# Working through a nanobody interface with a Lactobacillus acetyltransferase domain protein

The target is a maltose/galactoside acetyltransferase domain-containing protein from Lactobacillus.

Target sequence: MESNEIHQIIEQNQRLLQNLNTQRHCECEIRQLISEIIGAKISDSVEIRLPFFTDYGRNIKFGKDIFINFNVTMVDLGGIVIEDHVFIGPGAYLISVNHMIDPKRRKELILKRVHLEKMFGLELVLRFYQE

Starting nanobody (VHH) sequence: QVQLQESGGGLVQAGGSLRLSCAASGRTGSINSMGWFRQAPGKEREFVATIYWKSGGTYYTDSVKGRFTISRDNAKNTVYLQMNSLKPDDTAVYYCAATQNNFLISRDAEYWLYWGQGTQVTVSS

Folding the sequences together gives this model.
């Protein structure tokens, strides 16, 4: 996917996120808006509390029977997979992107997939919080 | 949003062929994959075939391998399903589906966001 297309998608999704996080919504509307942000349908068994943040959105995959508490941020260029039955506590940061440590390559991005499973979901919420 | 329009369904004798088309319109610039599902009377919607937009990779359910071919025309944002050696068991409403998510679970209809209205395919014996 070209860099210009990624930036266009990020810009579009930031407008959707503004609507999502500043207007009143029922659970079905939250799922519908986030489905548009991520480009895939979200199971009715997924509950996401607001505010919710992401930048790209299209590299997030939700399983079934998931709960995500408020103030969760997903930086997903490297990919984020949330497996079935995962619970994510408030304020969690899921970061699939970093910068190269080598000063000569500092503008380059390291993309690493974040993969949360039922057991990891509980532990990752505590470990990935990077206020 | 993405809108999908199927065409090409109809009545055909067993052993015959049909070609289905699905044209995508709207915000099509980041479509990751498109595919075909079908639903026979009294049955659940089942996966038939998918094609990934960037790689061109194709995947088929076992019952259609060697008989059906999915292809694409990226300039027209259109996918095709060439159905050869048709059997009465292929009778169904065929649905086009699309996703813009890069991590699609391609065989599960529940995860596809955009759907066409369906086109009827009837294979007589």
């Amino acid at each position: 996917m070209e860099s210009n297309e990624i930036h266009q998608i990020i810009e579009q999704n930031q407008r959707l996120l503004q609507n999502l996080n500043t207007q009143r919504h029922c659970e079905c509307e939250i799922r519908q808006l986030i489905s548009e942000i991520i480009g895939a349908k979200i199971s009715d068994s997924v509950e996401i509390r607001l505010p919710f943040f992401t930048d790209y959105g299209r590299n997030i995959k939700f399983g079934k029977d998931i709960f995500i508490n408020f103030n969760v941020t997903m930086v997903d260029l490297g990919g984020i997979v949330i497996e079935d039955h995962v619970f994510i506590g408030p304020g969690a940061y899921l970061i699939s992107v970093n910068h190269m440590i080598d000063p000569k390559r500092r503008k380059e991005l390291i993309l690493k997939r974040v993969h949360l499973e039922k057991m990891f979901g509980l532990e990752l919420v505590l470990r990935f919080y990077q206020e | 949003q993405v809108q999908l329009q199927e065409s090409g369904g109809g009545l055909v004798q067993a052993g015959g062929s049909l070609r289905l088309s699905c044209a995508a319109s709207g915000r099509t610039g980041s479509i990751n994959s498109m595919g075909w599902f079908r639903q026979a009377p009294g049955k659940e919607r089942e996966f038939v075939a998918t094609i990934y937009w960037k790689s061109g990779g194709t995947y088929y359910t076992d019952s259609v391998k060697g008989r059906f071919t999915i292809s694409r025309d990226n300039a027209k944002n259109t996918v095709y399903l060439q159905m050869n050696s048709l059997k009465p068991d292929d009778t169904a409403v065929y649905y086009c589906a699309a996703t813009q998510n890069n991590f699609l679970i391609s065989r599960d209809a529940e995860y596809w966001l955009y759907w066409g209205q369906g086109t009827q395919v009837t294979v007589s014996s």

Numbering is sequential along each chain, without an antibody scheme. The site centres on target loops spanning Gly39 to Asp44 and Tyr56 to Asn59, flanked by helices and strands. The binder approaches mainly through its CDR3 loop, with a smaller contact from CDR1.

All structures and binding effects here are computed and would need confirming by experiment. Each step tests a replacement in the template, the best design so far.

## Step 1: Asp108Asn

Problem: Binder Asp108, in CDR3, only grazes target Lys64. Is Asp108Asn predicted to bind worse than the template?

Solution: Yes, worse, and the template stays. The variant cannot be placed reliably on the target. Removing a negative charge near the lysine may sacrifice an attraction that works even without close contact.

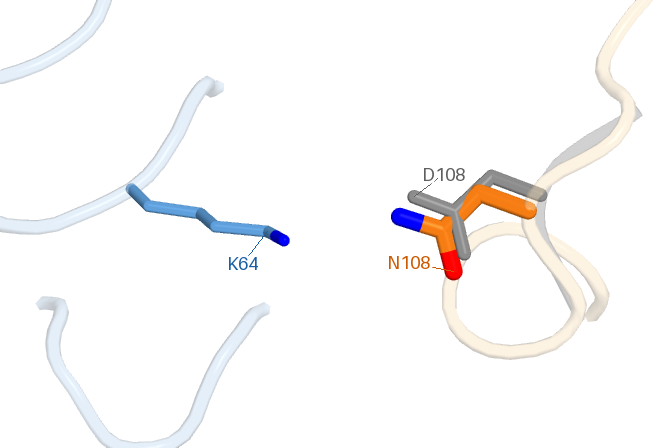
Asp108Asn, laid onto the template's pose near target Lys64, with the old side chain gray, the new one orange and target residues blue. Each close-up shows one of several predicted models, with close polar atoms joined by dashes; the text goes by what most predictions agree on, which may be fewer bonds.

## Step 2: Asn102Val

Problem: Binder Asn102, in CDR3, hydrogen bonds to target Asn59 and pairs backbones with target Arg58. Could Asn102Val cost the binder some predicted grip?

Solution: Yes, the modelled grip loosens, so Asn102 stays. No dependable binding arrangement emerges. Valine's side chain cannot form hydrogen bonds, which probably matters against this polar loop.

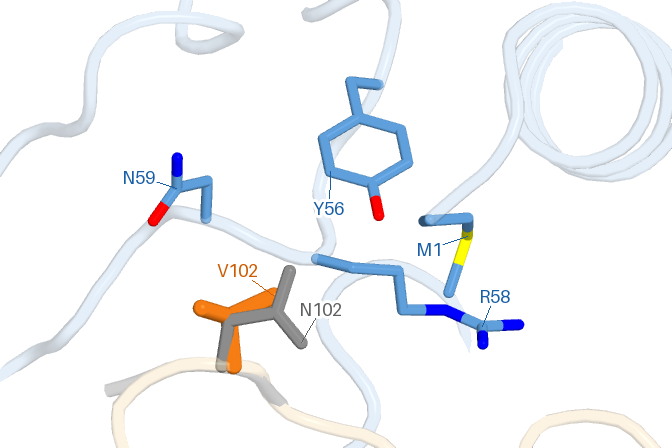
Asn102Val beside target Tyr56, Arg58 and Asn59.

## Step 3: Phe103Trp

Problem: Binder Phe103, in CDR3, rests against target Asn59, Lys61, Gly79 and Arg113. Where does Phe103Trp stand relative to the template in predicted binding?

Solution: Behind it, so the replacement is dropped. The variant's position on the target is uncertain. Tryptophan's double ring may be too bulky for this space.

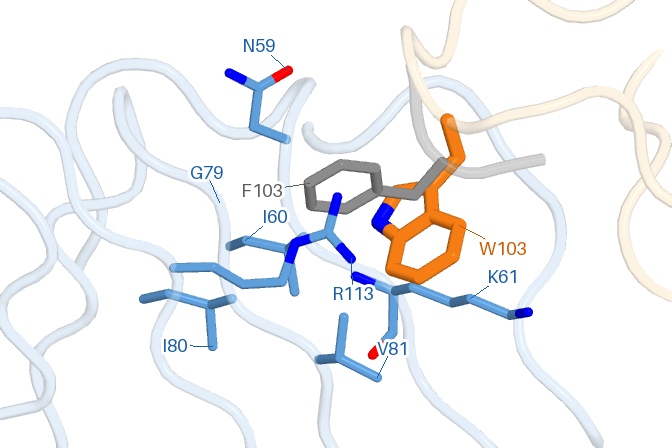
Phe103Trp with target Asn59, Lys61, Gly79 and Arg113.

## Step 4: Phe103Leu

Problem: Phe103Leu puts a smaller, nonaromatic side chain where the binder's ring meets those same target residues. Does it make a better predicted binder?

Solution: Yes, it does, and Leu103 enters the template. Leucine keeps target Asn59 and Lys61 and gains Ile60, while losing Gly79 and Arg113. Binder Asn101 also loses a hydrogen bond to the backbone of target Arg58. A compact hydrophobic group may settle more closely against the strand, outweighing those losses.

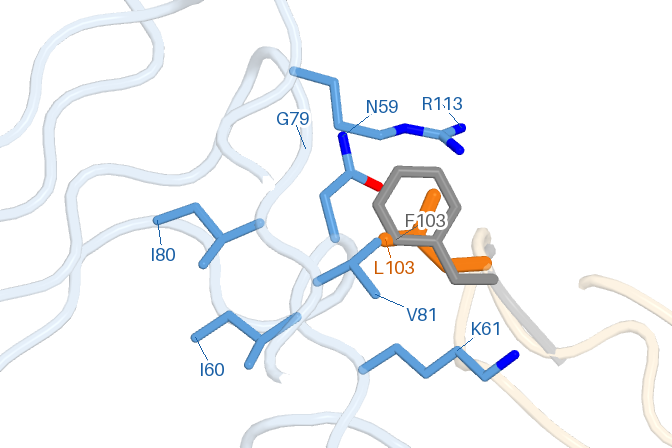
Phe103Leu with target Asn59, Ile60, Lys61, Gly79 and Arg113.

## Step 5: Trp112Met

Problem: Binder Trp112, in CDR3, makes only marginal contact with target Lys41. Is Trp112Met expected to bind worse than the template?

Solution: Yes, far worse, and Trp112 stays. No convincing complex is found. So small a contact cannot explain this; the tryptophan may instead support CDR3's shape.

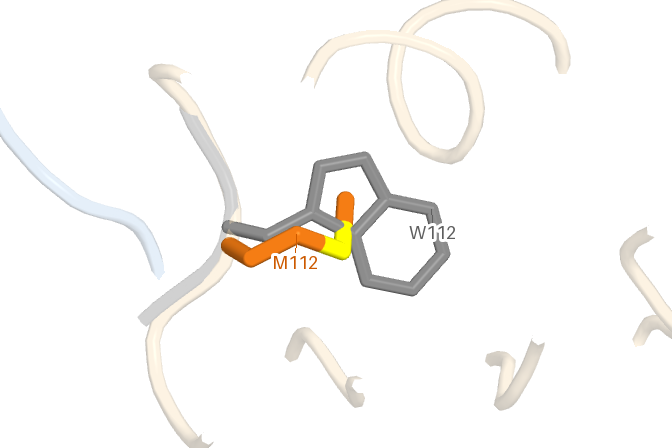
Trp112Met laid onto the template's pose, with no target residue close enough to draw.

## Step 6: Asn101Trp

Problem: Binder Asn101, in CDR3, hydrogen bonds to the backbones of target Ile38 and Ile60, pairs backbones with Gly39, and nestles against Gly39 and Ala40. Could Asn101Trp weaken the predicted grip?

Solution: Yes, it loosens greatly, and the template stands. The variant has no reliable placement. A large ring probably neither fits here nor reproduces the small amide's bridge between two stretches of target backbone.

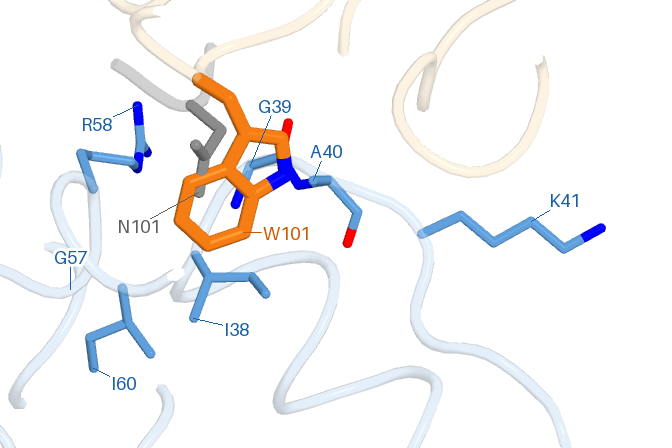
Asn101Trp laid onto the template's pose, among target Ile38, Gly39, Ala40 and Ile60.

## Step 7: Ser30Thr

Problem: Binder Ser30, in CDR1, touches target Ile9 and hydrogen bonds to target Arg58. How does Ser30Thr compare with the template in modelled binding?

Solution: About level, so Ser30 is retained. Threonine keeps both contacts, though binder Leu113 loses touch with target Lys41. The shared hydroxyl seems sufficient, with the extra methyl adding no evident benefit.

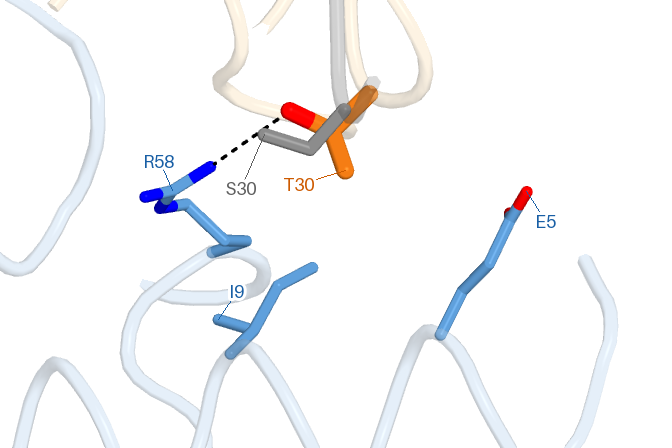
Ser30Thr near target Glu5, Ile9 and Arg58.

## Step 8: Asn102Lys

Problem: In the current template, binder Asn102 hydrogen bonds to target Tyr56 and Asn59, and both touches Arg58 and pairs with its backbone. Does Asn102Lys improve predicted binding?

Solution: No, it worsens it, so Asn102 remains. Lysine lies against all three residues and keeps the backbone pairing, but the bonds to Tyr56 and Asn59 disappear. As with valine, losing the amide is the likely cost; a positive charge beside Arg58 may add to it.

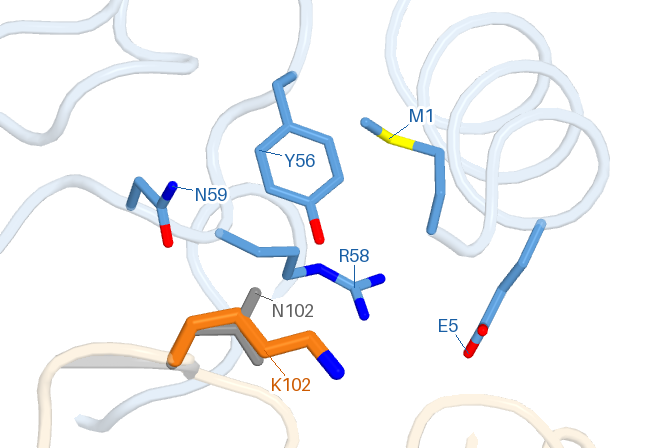
Asn102Lys beside target Tyr56, Arg58 and Asn59.

## Step 9: Leu113Ile

Problem: Binder Leu113, in CDR3, covers target Ser35, Gly39, Ala40 and Lys41. Is Leu113Ile a worse predicted binder than the template?

Solution: Yes, worse, and it is set aside. Isoleucine keeps the other contacts but misses Lys41. It matches leucine in size, so branching nearer the backbone probably suits this surface less well.

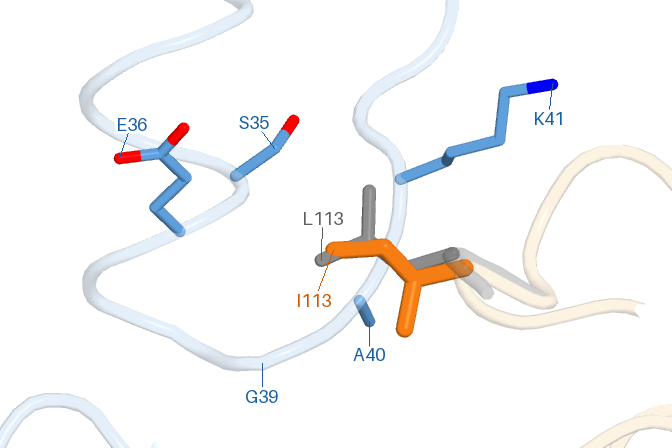
Leu113Ile against target Ser35, Gly39, Ala40 and Lys41.

## Step 10: Asn101Asp

Problem: Asn101Asp puts a carboxylate where the binder's amide bridges the backbones of target Ile38 and Ile60. Could this cost some modelled grip?

Solution: Yes, a great deal, so Asn101 stays. The complex cannot be modelled with confidence. Aspartate has nearly the same shape but cannot donate hydrogen bonds, and its charge would probably be unwelcome near backbone carbonyls.

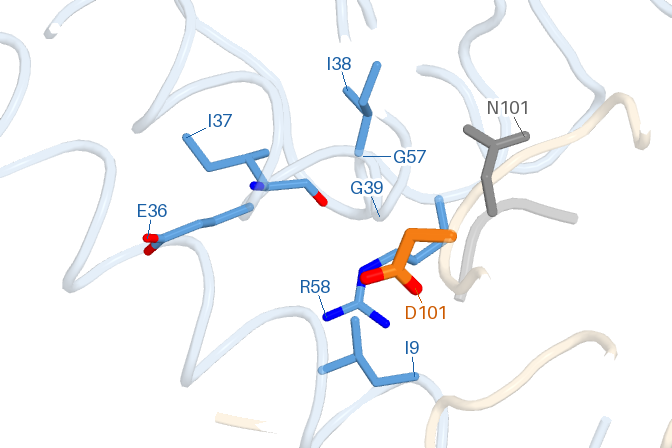
Asn101Asp laid onto the template's pose, near target Ile38, Gly39 and Arg58.

## Step 11: Ser33Ala

Problem: Binder Ser33, in CDR1, has no consistent contact with the target. Where does Ser33Ala stand against the template in predicted binding?

Solution: Ahead, and Ala33 is carried forward. Alanine makes no lasting target contact either, so the interface does not explain the gain. Removing the hydroxyl might improve packing within the nanobody.

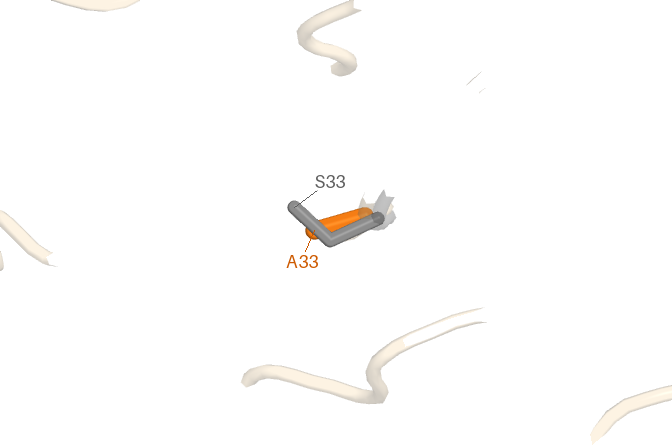
Ser33Ala, with no target residue close enough to draw.

## Step 12: Asn32Tyr

Problem: Binder Asn32, also in CDR1, likewise lacks a regular partner on the target. Does Asn32Tyr make a better predicted binder?

Solution: No, a far worse one, and the template is unchanged. Tyrosine gains no stable contact, while binder Leu113 loses target Lys41. That loss also occurred harmlessly with Ser30Thr, so it is a poor explanation. The ring may disturb the binder's own loops.

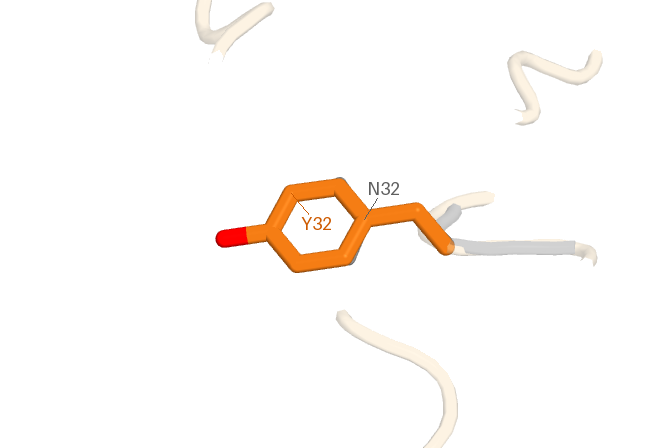
Asn32Tyr, with no target residue near enough to show.

## Step 13: Gln100Leu

Problem: Binder Gln100, in CDR3, pairs backbones with target Gly39 and leans on target Arg58. Is Gln100Leu expected to bind worse than the template?

Solution: No, better, and Leu100 joins the template. Both contacts persist, so no new partner accounts for the gain. Leucine may sit more comfortably against the hydrocarbon part of the arginine side chain.

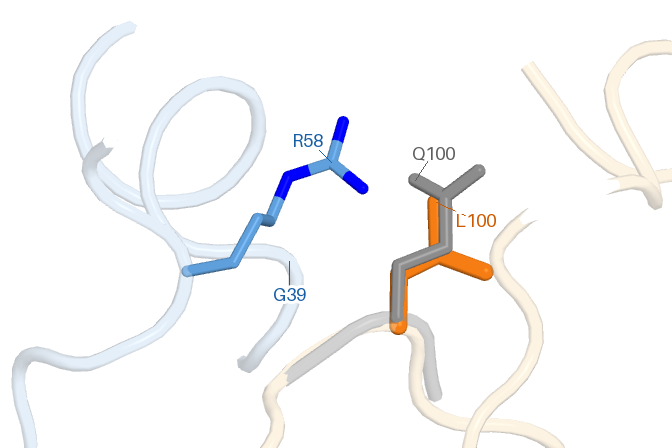
Gln100Leu with target Gly39 and Arg58.

## Step 14: Asn101Gln

Problem: Asn101Gln keeps the binder amide that bonds to the backbones of target Ile38 and Ile60, but extends it by one carbon. Could it loosen the predicted grip?

Solution: Yes, severely, and Asn101 is kept. No trustworthy placement results. Together with tryptophan and aspartate, this suggests that the position needs both asparagine's chemistry and its exact reach.

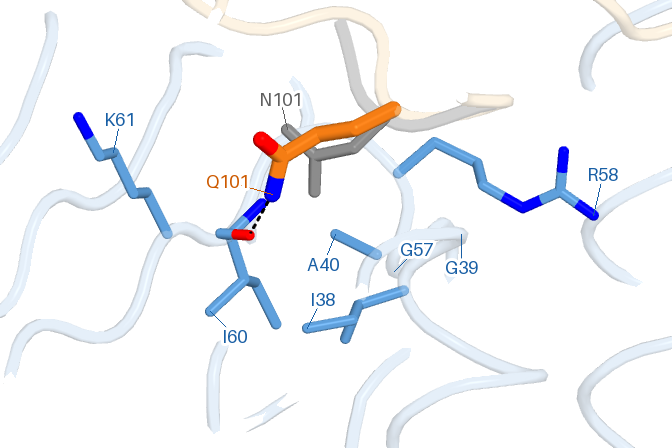
Asn101Gln among target Ile38, Gly39, Ala40 and Ile60.

## Step 15: Trp112Tyr

Problem: Trp112Tyr keeps an aromatic ring where binder Trp112 just brushes target Lys41. Where does it stand relative to the template in computed binding?

Solution: Far behind, so Trp112 remains. Tyrosine still brushes Lys41, but binder Ser30 loses its hydrogen bond to target Arg58, binder Asn101 its packing against target Gly39, and binder Tyr111 its contact with target Lys64. These scattered losses, with the methionine result, suggest that tryptophan helps hold the binding loops in place.

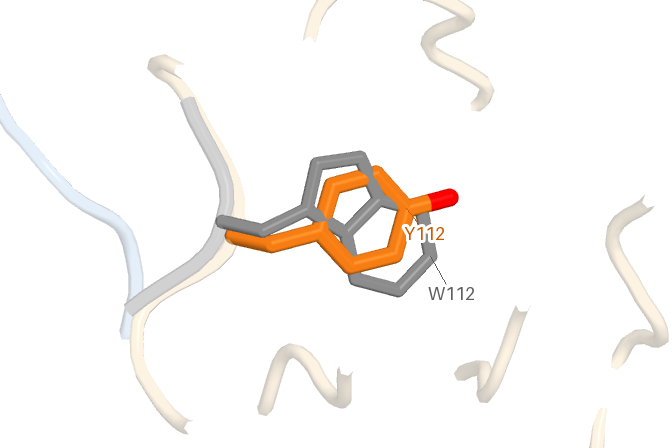
Trp112Tyr, with no target residue close enough to draw.

## The best design

The best design carries Ser33Ala/Gln100Leu/Phe103Leu. It is predicted to bind far better than the starting nanobody, with moderate confidence in the modelled interface.

Final sequence: QVQLQESGGGLVQAGGSLRLSCAASGRTGSINAMGWFRQAPGKEREFVATIYWKSGGTYYTDSVKGRFTISRDNAKNTVYLQMNSLKPDDTAVYYCAATLNNLLISRDAEYWLYWGQGTQVTVSS

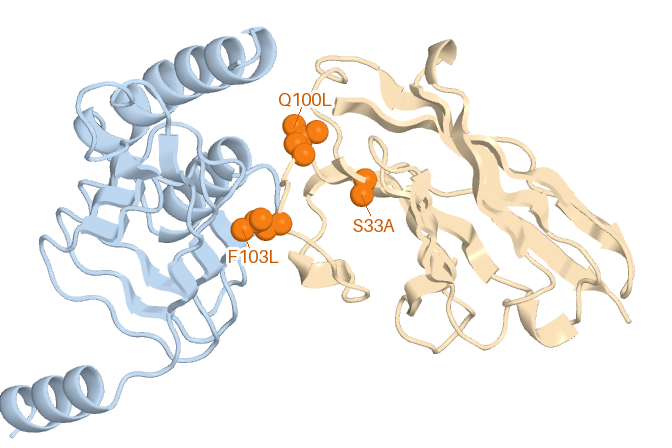
The whole final complex, with the target pale blue, the binder pale orange and the side chains at Ser33Ala/Gln100Leu/Phe103Leu as orange spheres.

## What this target wants

The predictions favor a CDR3 that hydrogen bonds to exposed target backbone. Binder Thr99, Leu100 and Asn101 engage target Gly39, while binder Tyr111 pairs with target Lys41. Binder position 101 needs asparagine to bridge target Ile38 and Ile60, and 102 prefers it for bonding to target Tyr56 and Asn59.

Around this polar core, leucine is favored at binder position 100 against target Arg58, at 103 against target Asn59 to Lys61, and at 113 over target Ser35 and Gly39 to Lys41. Binder Asp108 and the untested Glu110 both form salt bridges with target Lys64 in the final model. At binder position 30, either serine or threonine bonds to target Arg58.

The predictions argue against altering the binder's amides at 101 and 102, adding bulk at 103, using isoleucine at 113 or neutralizing 108. They also favor keeping binder Trp112, Asn32 and Ala33, which make little or no target contact yet may shape the loops that do.